Client: What chemical problem does this site on the Chb operon repressor, from Gammaproteobacteria, pose for a binder?

Consultant: It is a largely helical surface where aromatic side chains lie among acidic and basic ones. A binder has to cover the greasy patches while accommodating the charges beside them. The structures and effects discussed here all come from structure prediction, with no measurements of binding behind them.

Client: I have the target and a 70-residue minibinder.

Target: MSDNRISLSANDVKLIREQDFFNCKDFHLFIYNKVESATGLHQHDYYEFTIVLSGKCYQEINGKRVLLERGDFVFIPIGSYHQSFYEFGATKIFNVAVSKAFFEEHYLQQLPRCFVASQAYSLRSEFLAYIESVVSSPQFREDDFAEFLETLTFYVISRIRHYKEENDGGDDIPQWLKNTLAGMHDKAMFGEKALANMVALSGKTQEYLTRAMRRYYHKTPMQVINEIRINFAKTQLEVTNYSVSDIAFDSGYGDVSLFIKNFKRLTDVTPGNYRKKCYGPL

Starting binder: MTQKEAVEILRRLGDENGPEIKSLMDLAIEAVRDVAKGMAPDAEPSPPQDLFFLSLLAAALRAVRRHRAR

Structure prediction before any mutation:
């Protein structure tokens, strides 16, 4: 079957850069009370979330369409391609861009490992009215409302995390094992001495950890470590322009060929092709 | 930091700093509850939850400091 996958390059998808907006601030805002045009396909070198205050928005993100209604939002990380289609004349949106440096310092570690850019998330209805009232204030500006924007960004992230926990459901997996796996998502932990770090973090013997891993995850500790490493690498491929070699090293592999082999085994594609399917070459 | 401790600090900040800050702290409290859903209020948080609570509290304290300076 001829693959109709479009090979996107940086020249084919418009990059909107932080420096192209007025004022290099931590937050940049777009509030559009009656949308009259769609956007073209683009990417940006900053982080962004878009909240629909009224009307409807279809977003195409990395080739997948998602419907947004009042109270819904999407979060667009660096490296995603997207465009928006609006119910013209009826749609109000609140678009918050967060600088790369500020987001990575304060928020990036807060995103869950299962984050999906092409997923709609929802605010709670009781807080939507509050958010709308702040945004509608005549004095609303980035500089005067930085604290609101910081808190709102934490809330947006909490909604993403809440969605993950609601939709994954609880197993009877012991809390110590969940905590061990959560702690392994640190580069210092899943790097060179990952197995020893995991055993130490668990507070159990290696044999006990191995039995628990097999019982609840049906995998060995090293299999789980490799999954953690590859999931980290997937996130890096999605949200950065770092080379495949740099990502391999940052993921705990000392051998790029081994990284590529494991990545392909776990994802069925090479890291380069994974990036092309999500973001295109950068 | 536990969910109970985070919520109590945020509530106090809201109660002590007027209605604008109160509304902001209510939003922050909801963020804490989202992250801690299903846990007892005094349960030990996971490391990622603990980091979230501490980071959010730092932002809340910055918000109060800036509000008082007005």
């Amino acid at each position: 079957m001829s693959d109709n996958r479009i090979s996107l390059s940086a020249n084919d998808v418009k990059l909107i850069r932080e420096q192209d907006f007025f004022n290099c601030k931590d937050f940049h805002l777009f509030i559009y009370n009656k949308v009259e045009s769609a956007t073209g396909l683009h990417q940006h070198d900053y982080y962004e979330f878009t909240i629909v205050l009224s009307g409807k928005c279809y977003q195409e993100i990395n080739g997948k369409r998602v419907l947004l209604e009042r109270g819904d939002f999407v979060f667009i990380p660096i490296g995603s391609y997207h465009q928006s289609f609006y119910e013209f004349g009826a749609t109000k949106i609140f678009n918050v861009a967060v600088s790369k440096a500020f987001f990575e310092e304060h928020y990036l570690q807060q995103l869950p490992r299962c984050f999906v850019a092409s997923q709609a998330y929802s605010l709670r209805s009781e807080f939507l009215a509050y958010i709308e009232s702040v945004v509608s204030s005549p004095q609303f500006r980035e500089d005067d409302f930085a604290e609101f924007l910081e808190t709102l960004t934490f809330y947006v992230i909490s909604r993403i995390r809440h969605y993950k926990e609601e939709n994954d459901g609880g197993d009877d997996i012991p809390q110590w094992l969940k905590n061990t796996l959560a702690g392994m998502h640190d580069k210092a932990m899943f790097g060179e001495k990952a197995l020893a770090n995991m055993v130490a973090l668990s507070g159990k013997t290696q044999e006990y950890l191995t039995r628990a891993m097999r019982r609840y995850y049906h995998k060995t500790p090293m299999q789980v470590i490799n999954e953690i490493r590859i999931n980290f690498a997937k996130t890096q491929l999605e949200v950065t322009n770092y080379s495949v070699s740099d990502i391999a090293f940052d993921s705990g592999y000392g051998d790029v060929s081994l990284f590529i082999k494991n990545f392909k085994r776990l994802t069925d594609v090479t890291p380069g092709n994974y990036r092309k399917k999500c973001y295109g070459p950068l | 930091m536990t969910q109970k401790e985070a919520v109590e600090i945020l509530r106090r900040l809201g109660d002590e700093n007027g209605p604008e800050i109160k509304s902001l702290m209510d939003l922050a409290i909801e963020a804490v509850r989202d992250v801690a859903k299903g846990m007892a209020p005094d349960a030990e948080p996971s490391p990622p939850q603990d980091l979230f609570f501490l980071s959010l509290l730092a932002a809340a304290l910055r918000a109060v400091r800036r509000h008082r300076a007005r």

How do they meet?

Consultant: The binder's second helix lies along the target's F127, Y130, T151 and Y155 and reaches toward H162. Its third helix faces the target's Q110, F154, E150 and E147. Each step is compared with the working design, the best one so far.

Client: What does R12K, in the binder's first helix, do?

Consultant: It gives a poorer predicted binder. Neither arginine nor lysine makes a steady contact with the target, and both are positive. The binder settles into a different pose, but the contacts don't explain why. R12 stays.

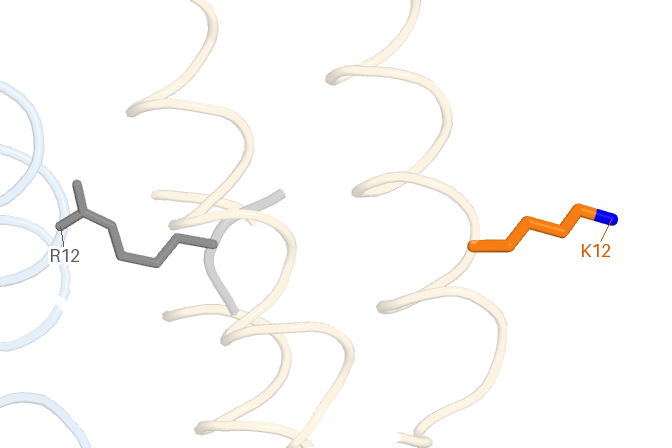
R12K, with no target residue near enough to draw; close-ups show the old side chain in gray, the new in orange and target residues in blue. Here and below, any dashes link polar atoms that lie close in one sampled model; the discussion ignores those that don't recur across predictions.

Client: And F52Q with S55Y, in the third helix?

Consultant: Together they are predicted to destabilize the complex greatly. The binder's F52 rests against the target's Q110 and F154, and S55 also touches F154. The variant has no reliable placement. Glutamine may give up useful aromatic packing, or tyrosine may crowd a spot that fits serine, but the paired mutations can't be separated.

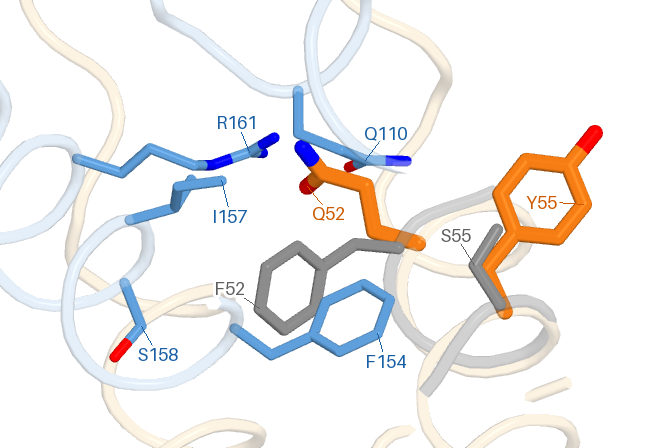
F52Q and S55Y near the target's Q110, F154, I157, S158 and R161.

Client: How about A63Y, farther along that helix?

Consultant: Expect a much weaker binder. The alanine sits against the target's E147, and with tyrosine there the model finds no convincing arrangement. I infer that the helix lies too close to the target to admit a large ring.

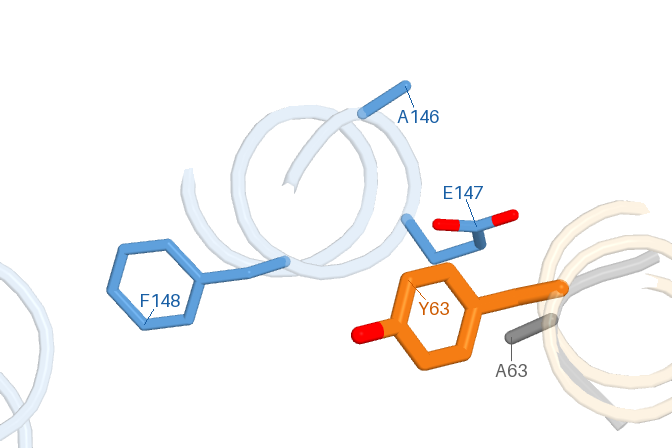
A63Y beside the target's A146, E147 and F148.

Client: What happens with K37M, in the loop after the second helix?

Consultant: That mutation is predicted to stabilize the complex, and it enters the working design. Lysine lay against the target's H162 and formed a salt bridge with E166. Methionine gives up the bridge but packs against H162, E165, E166 and Y208. Its backbone hydrogen bonds to the target's K204, while the binder's G38 gains a backbone hydrogen bond with T205. An exposed salt bridge competes with water, so broader packing may be worth more here.

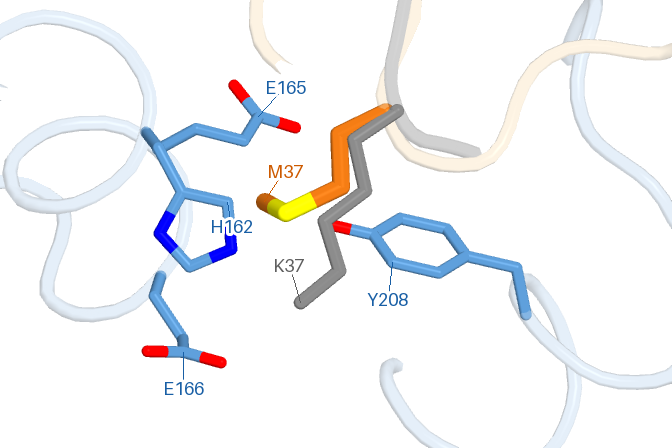
K37M with the target's H162, E165, E166 and Y208.

Client: What about A28S, in the second helix?

Consultant: The result is a poorer predicted binder, so alanine stays. Both residues only graze the target's T151, which leaves the contacts with little to say. Serine favors helices less than alanine does, and that could be the cost.

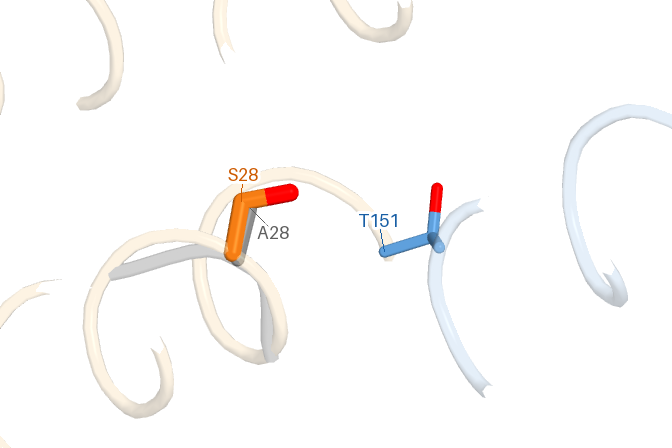
A28S next to the target's T151.

Client: And its neighbor, with L27F?

Consultant: This is expected to be a far weaker binder. Leucine nestles among the target's F127, Y130, T151 and Y155, whereas the phenylalanine variant cannot be placed with confidence. Aromatic surroundings don't guarantee room for another ring, and the larger, flatter side chain probably misfits this pocket.

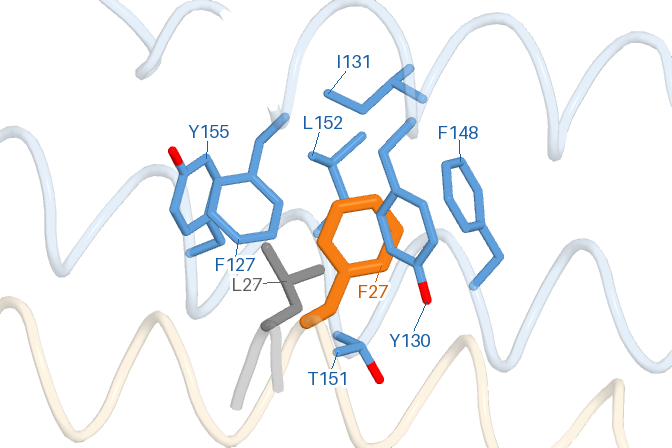
L27F among the target's F127, Y130, I131, F148, T151, L152 and Y155.

Client: What comes of R66D, near the end of the third helix?

Consultant: It is predicted to destabilize the complex severely. In the working design, arginine forms a salt bridge with the target's E147 and a hydrogen bond to the backbone of D143. With aspartate, no dependable pose emerges. A short, negative side chain can supply neither interaction and is likely repelled by this acidic patch.

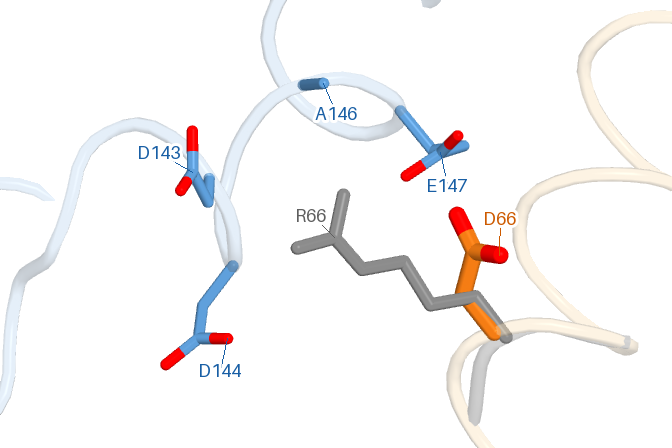
R66D near the target's D143, D144, A146 and E147.

Client: And R62I, a helical turn earlier?

Consultant: That makes a much poorer predicted binder. The arginine pairs with the target's E150, and the isoleucine variant's position is uncertain. Isoleucine brings no opposing charge or hydrogen-bond donor, so the likely problem is leaving that carboxylate without its partner. Both arginines stay.

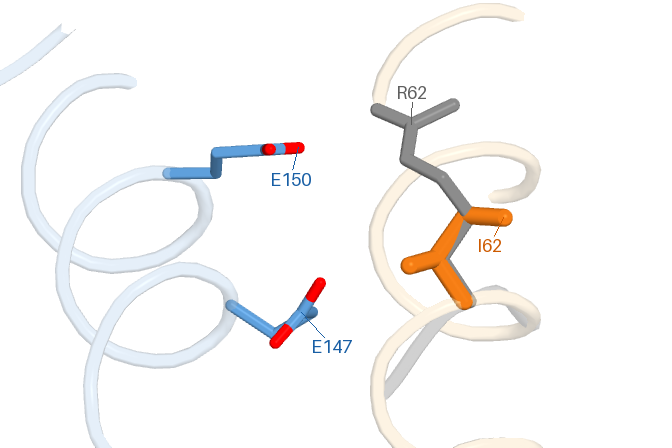
R62I facing the target's E147 and E150.

Client: What do P48K and L51S do, early in the third helix?

Consultant: The pair is expected to give a stronger binder, and both mutations carry forward. Proline only brushed the target's Q110, while lysine lightly touches Q109 through P112 and R161. At binder position 51, leucine's packing on Q109 gives way to a serine hydrogen bond with Q110.

Elsewhere, the binder's D34 gains packing on the target's R159 and its F52 on S158, while R66 switches its salt bridge from E147 to E150. Polar side chains may suit this glutamine-bearing edge, but neither mutation can take the credit alone.

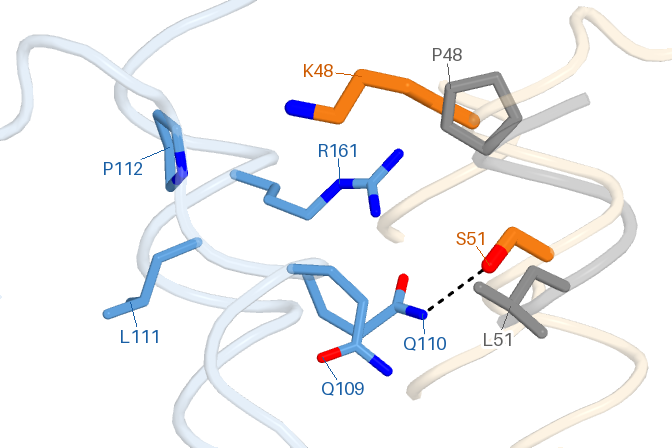
P48K and L51S near the target's Q109, Q110, L111, P112 and R161.

Client: How does V35A fare, at the end of the second helix?

Consultant: It is predicted to destabilize the complex substantially. Valine fits against the target's S158 and R161, whereas alanine scarcely reaches S158. The binder's M37 also loses its packing on E166. Its R66 swings back from E150 to E147, and its S23 gains a backbone hydrogen bond to Y130. Valine's branches probably fill space that helps seat this end of the helix, so it stays.

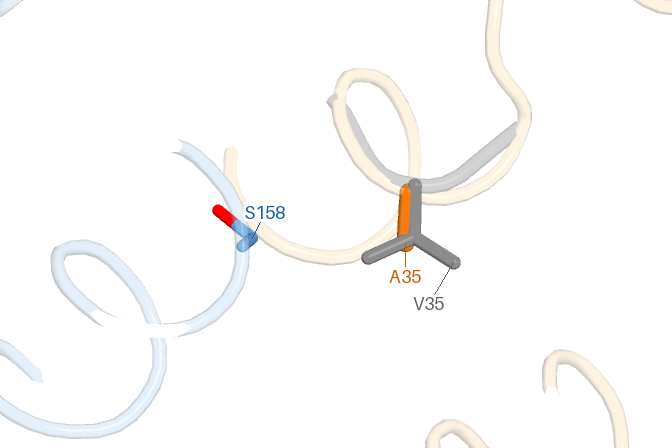
V35A beside the target's S158.

Client: What about A31L in the second helix with A59F in the third?

Consultant: A far poorer predicted binder results. The binder's A31 lies against the target's Y155, and its A59 against F154. With both enlarged, the model offers no trustworthy complex. Small side chains may let the helices approach these rings closely, though either mutation could be responsible.

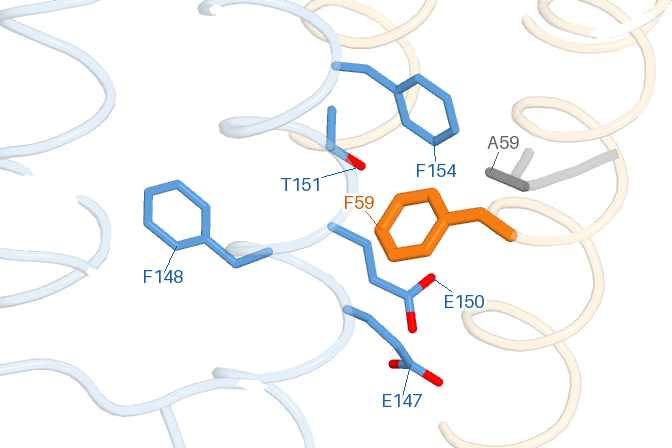
A59F near the target's E147, F148, E150, T151 and F154.

Client: And L56I with A63E, both in the third helix?

Consultant: That combination is expected to be a much weaker binder. L56 contacts the target's F154 and A63 its E147, and the variant has no well-defined pose. Glutamate would add bulk and a like charge beside E147, consistent with the crowding suspected for tyrosine. Isoleucine also branches nearer the backbone than leucine, so the blame can't be assigned.

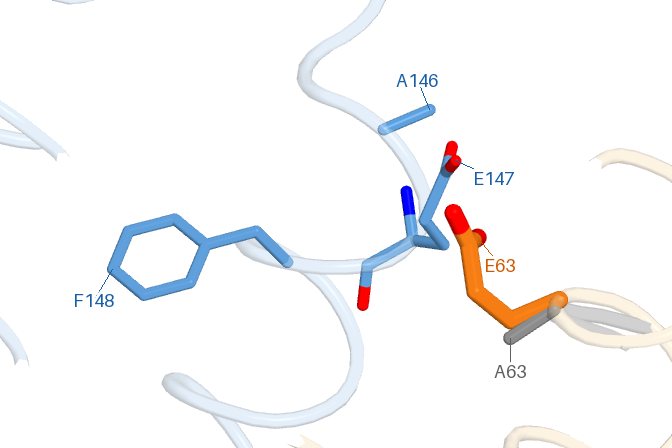
A63E beside the target's A146, E147 and F148.

Client: What does E30Q do, in the second helix?

Consultant: It yields a better predicted binder and joins the working design. Glutamine keeps glutamate's packing on the target's R124, F127 and Y155 but loses the salt bridge to R124. The binder's R66 also regains its bridge with E147. A neutral side chain of the same length may be easier to bury against aromatic rings, and the binder's D34 already offers R124 a charged partner.

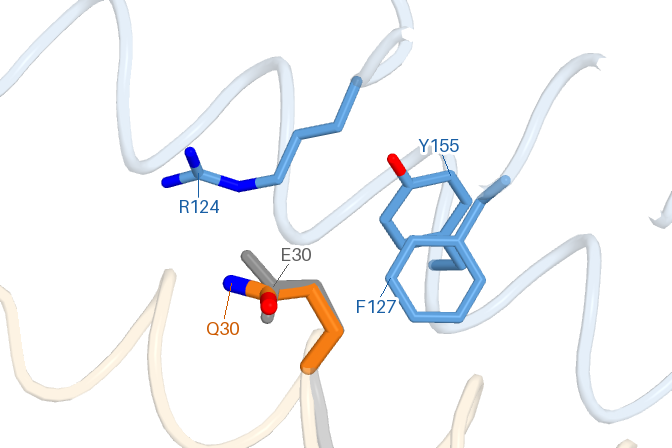
E30Q with the target's R124, F127 and Y155.

Client: And Q30D together with M37D in the loop?

Consultant: They are predicted to destabilize the complex sharply. D30 forms a salt bridge with the target's R124 and still touches F127 and Y155, but it sits near the like-charged E126. D37 bridges to the target's R215 in place of methionine's packing on H162, E165 and E166.

The binder's D26 gains contact with F127, but its K48 loses R161, and its F52 loses both S158 and a backbone hydrogen bond to Q110. The new salt bridges apparently fail to offset repulsion and lost packing, though each mutation's share is unknown. Neither is kept.

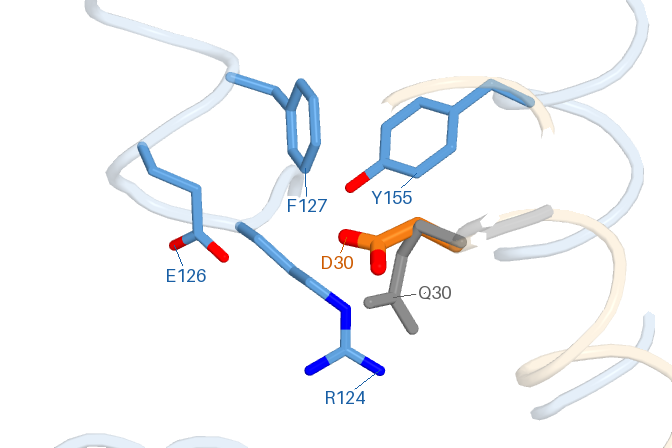
Q30D near the target's R124, E126, F127 and Y155.

Client: Which design comes out best overall?

Consultant: The one carrying E30Q, K37M, P48K and L51S. It is a far better predicted binder than the start, and its modelled interface is confident.

Final binder: MTQKEAVEILRRLGDENGPEIKSLMDLAIQAVRDVAMGMAPDAEPSPKQDSFFLSLLAAALRAVRRHRAR

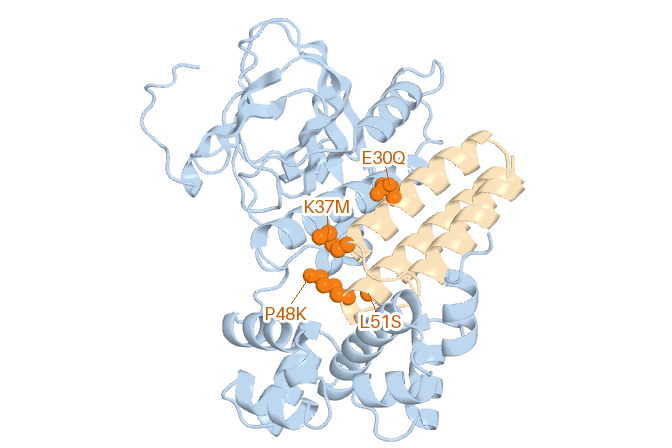
The final complex, with the target pale blue, the binder pale orange and side chains that differ from the start as orange spheres.

Client: So what does this target want from a binder?

Consultant: The predictions favor a closely fitted nonpolar center. On the binder, that means leucine at 27 in the aromatic pocket, valine at 35 against the target's S158 and R161, and small alanine at 63. The target's F154 is covered by the binder's F52, S55, L56 and A59, although those were only changed in pairs.

Around that center, they favor binder arginines at 62 and 66 facing the target's E150 and E147, neutral glutamine at 30, methionine at 37, and lysine at 48 together with serine at 51. The binder's D34 bridges the target's R124 and R159 but was never varied.

They argue against forcing large rings into snug positions, shrinking V35, or putting acids opposite the target's acidic patch. They also caution against valuing a salt bridge for its own sake, since binder positions 30 and 37 each do better with an uncharged side chain that packs well.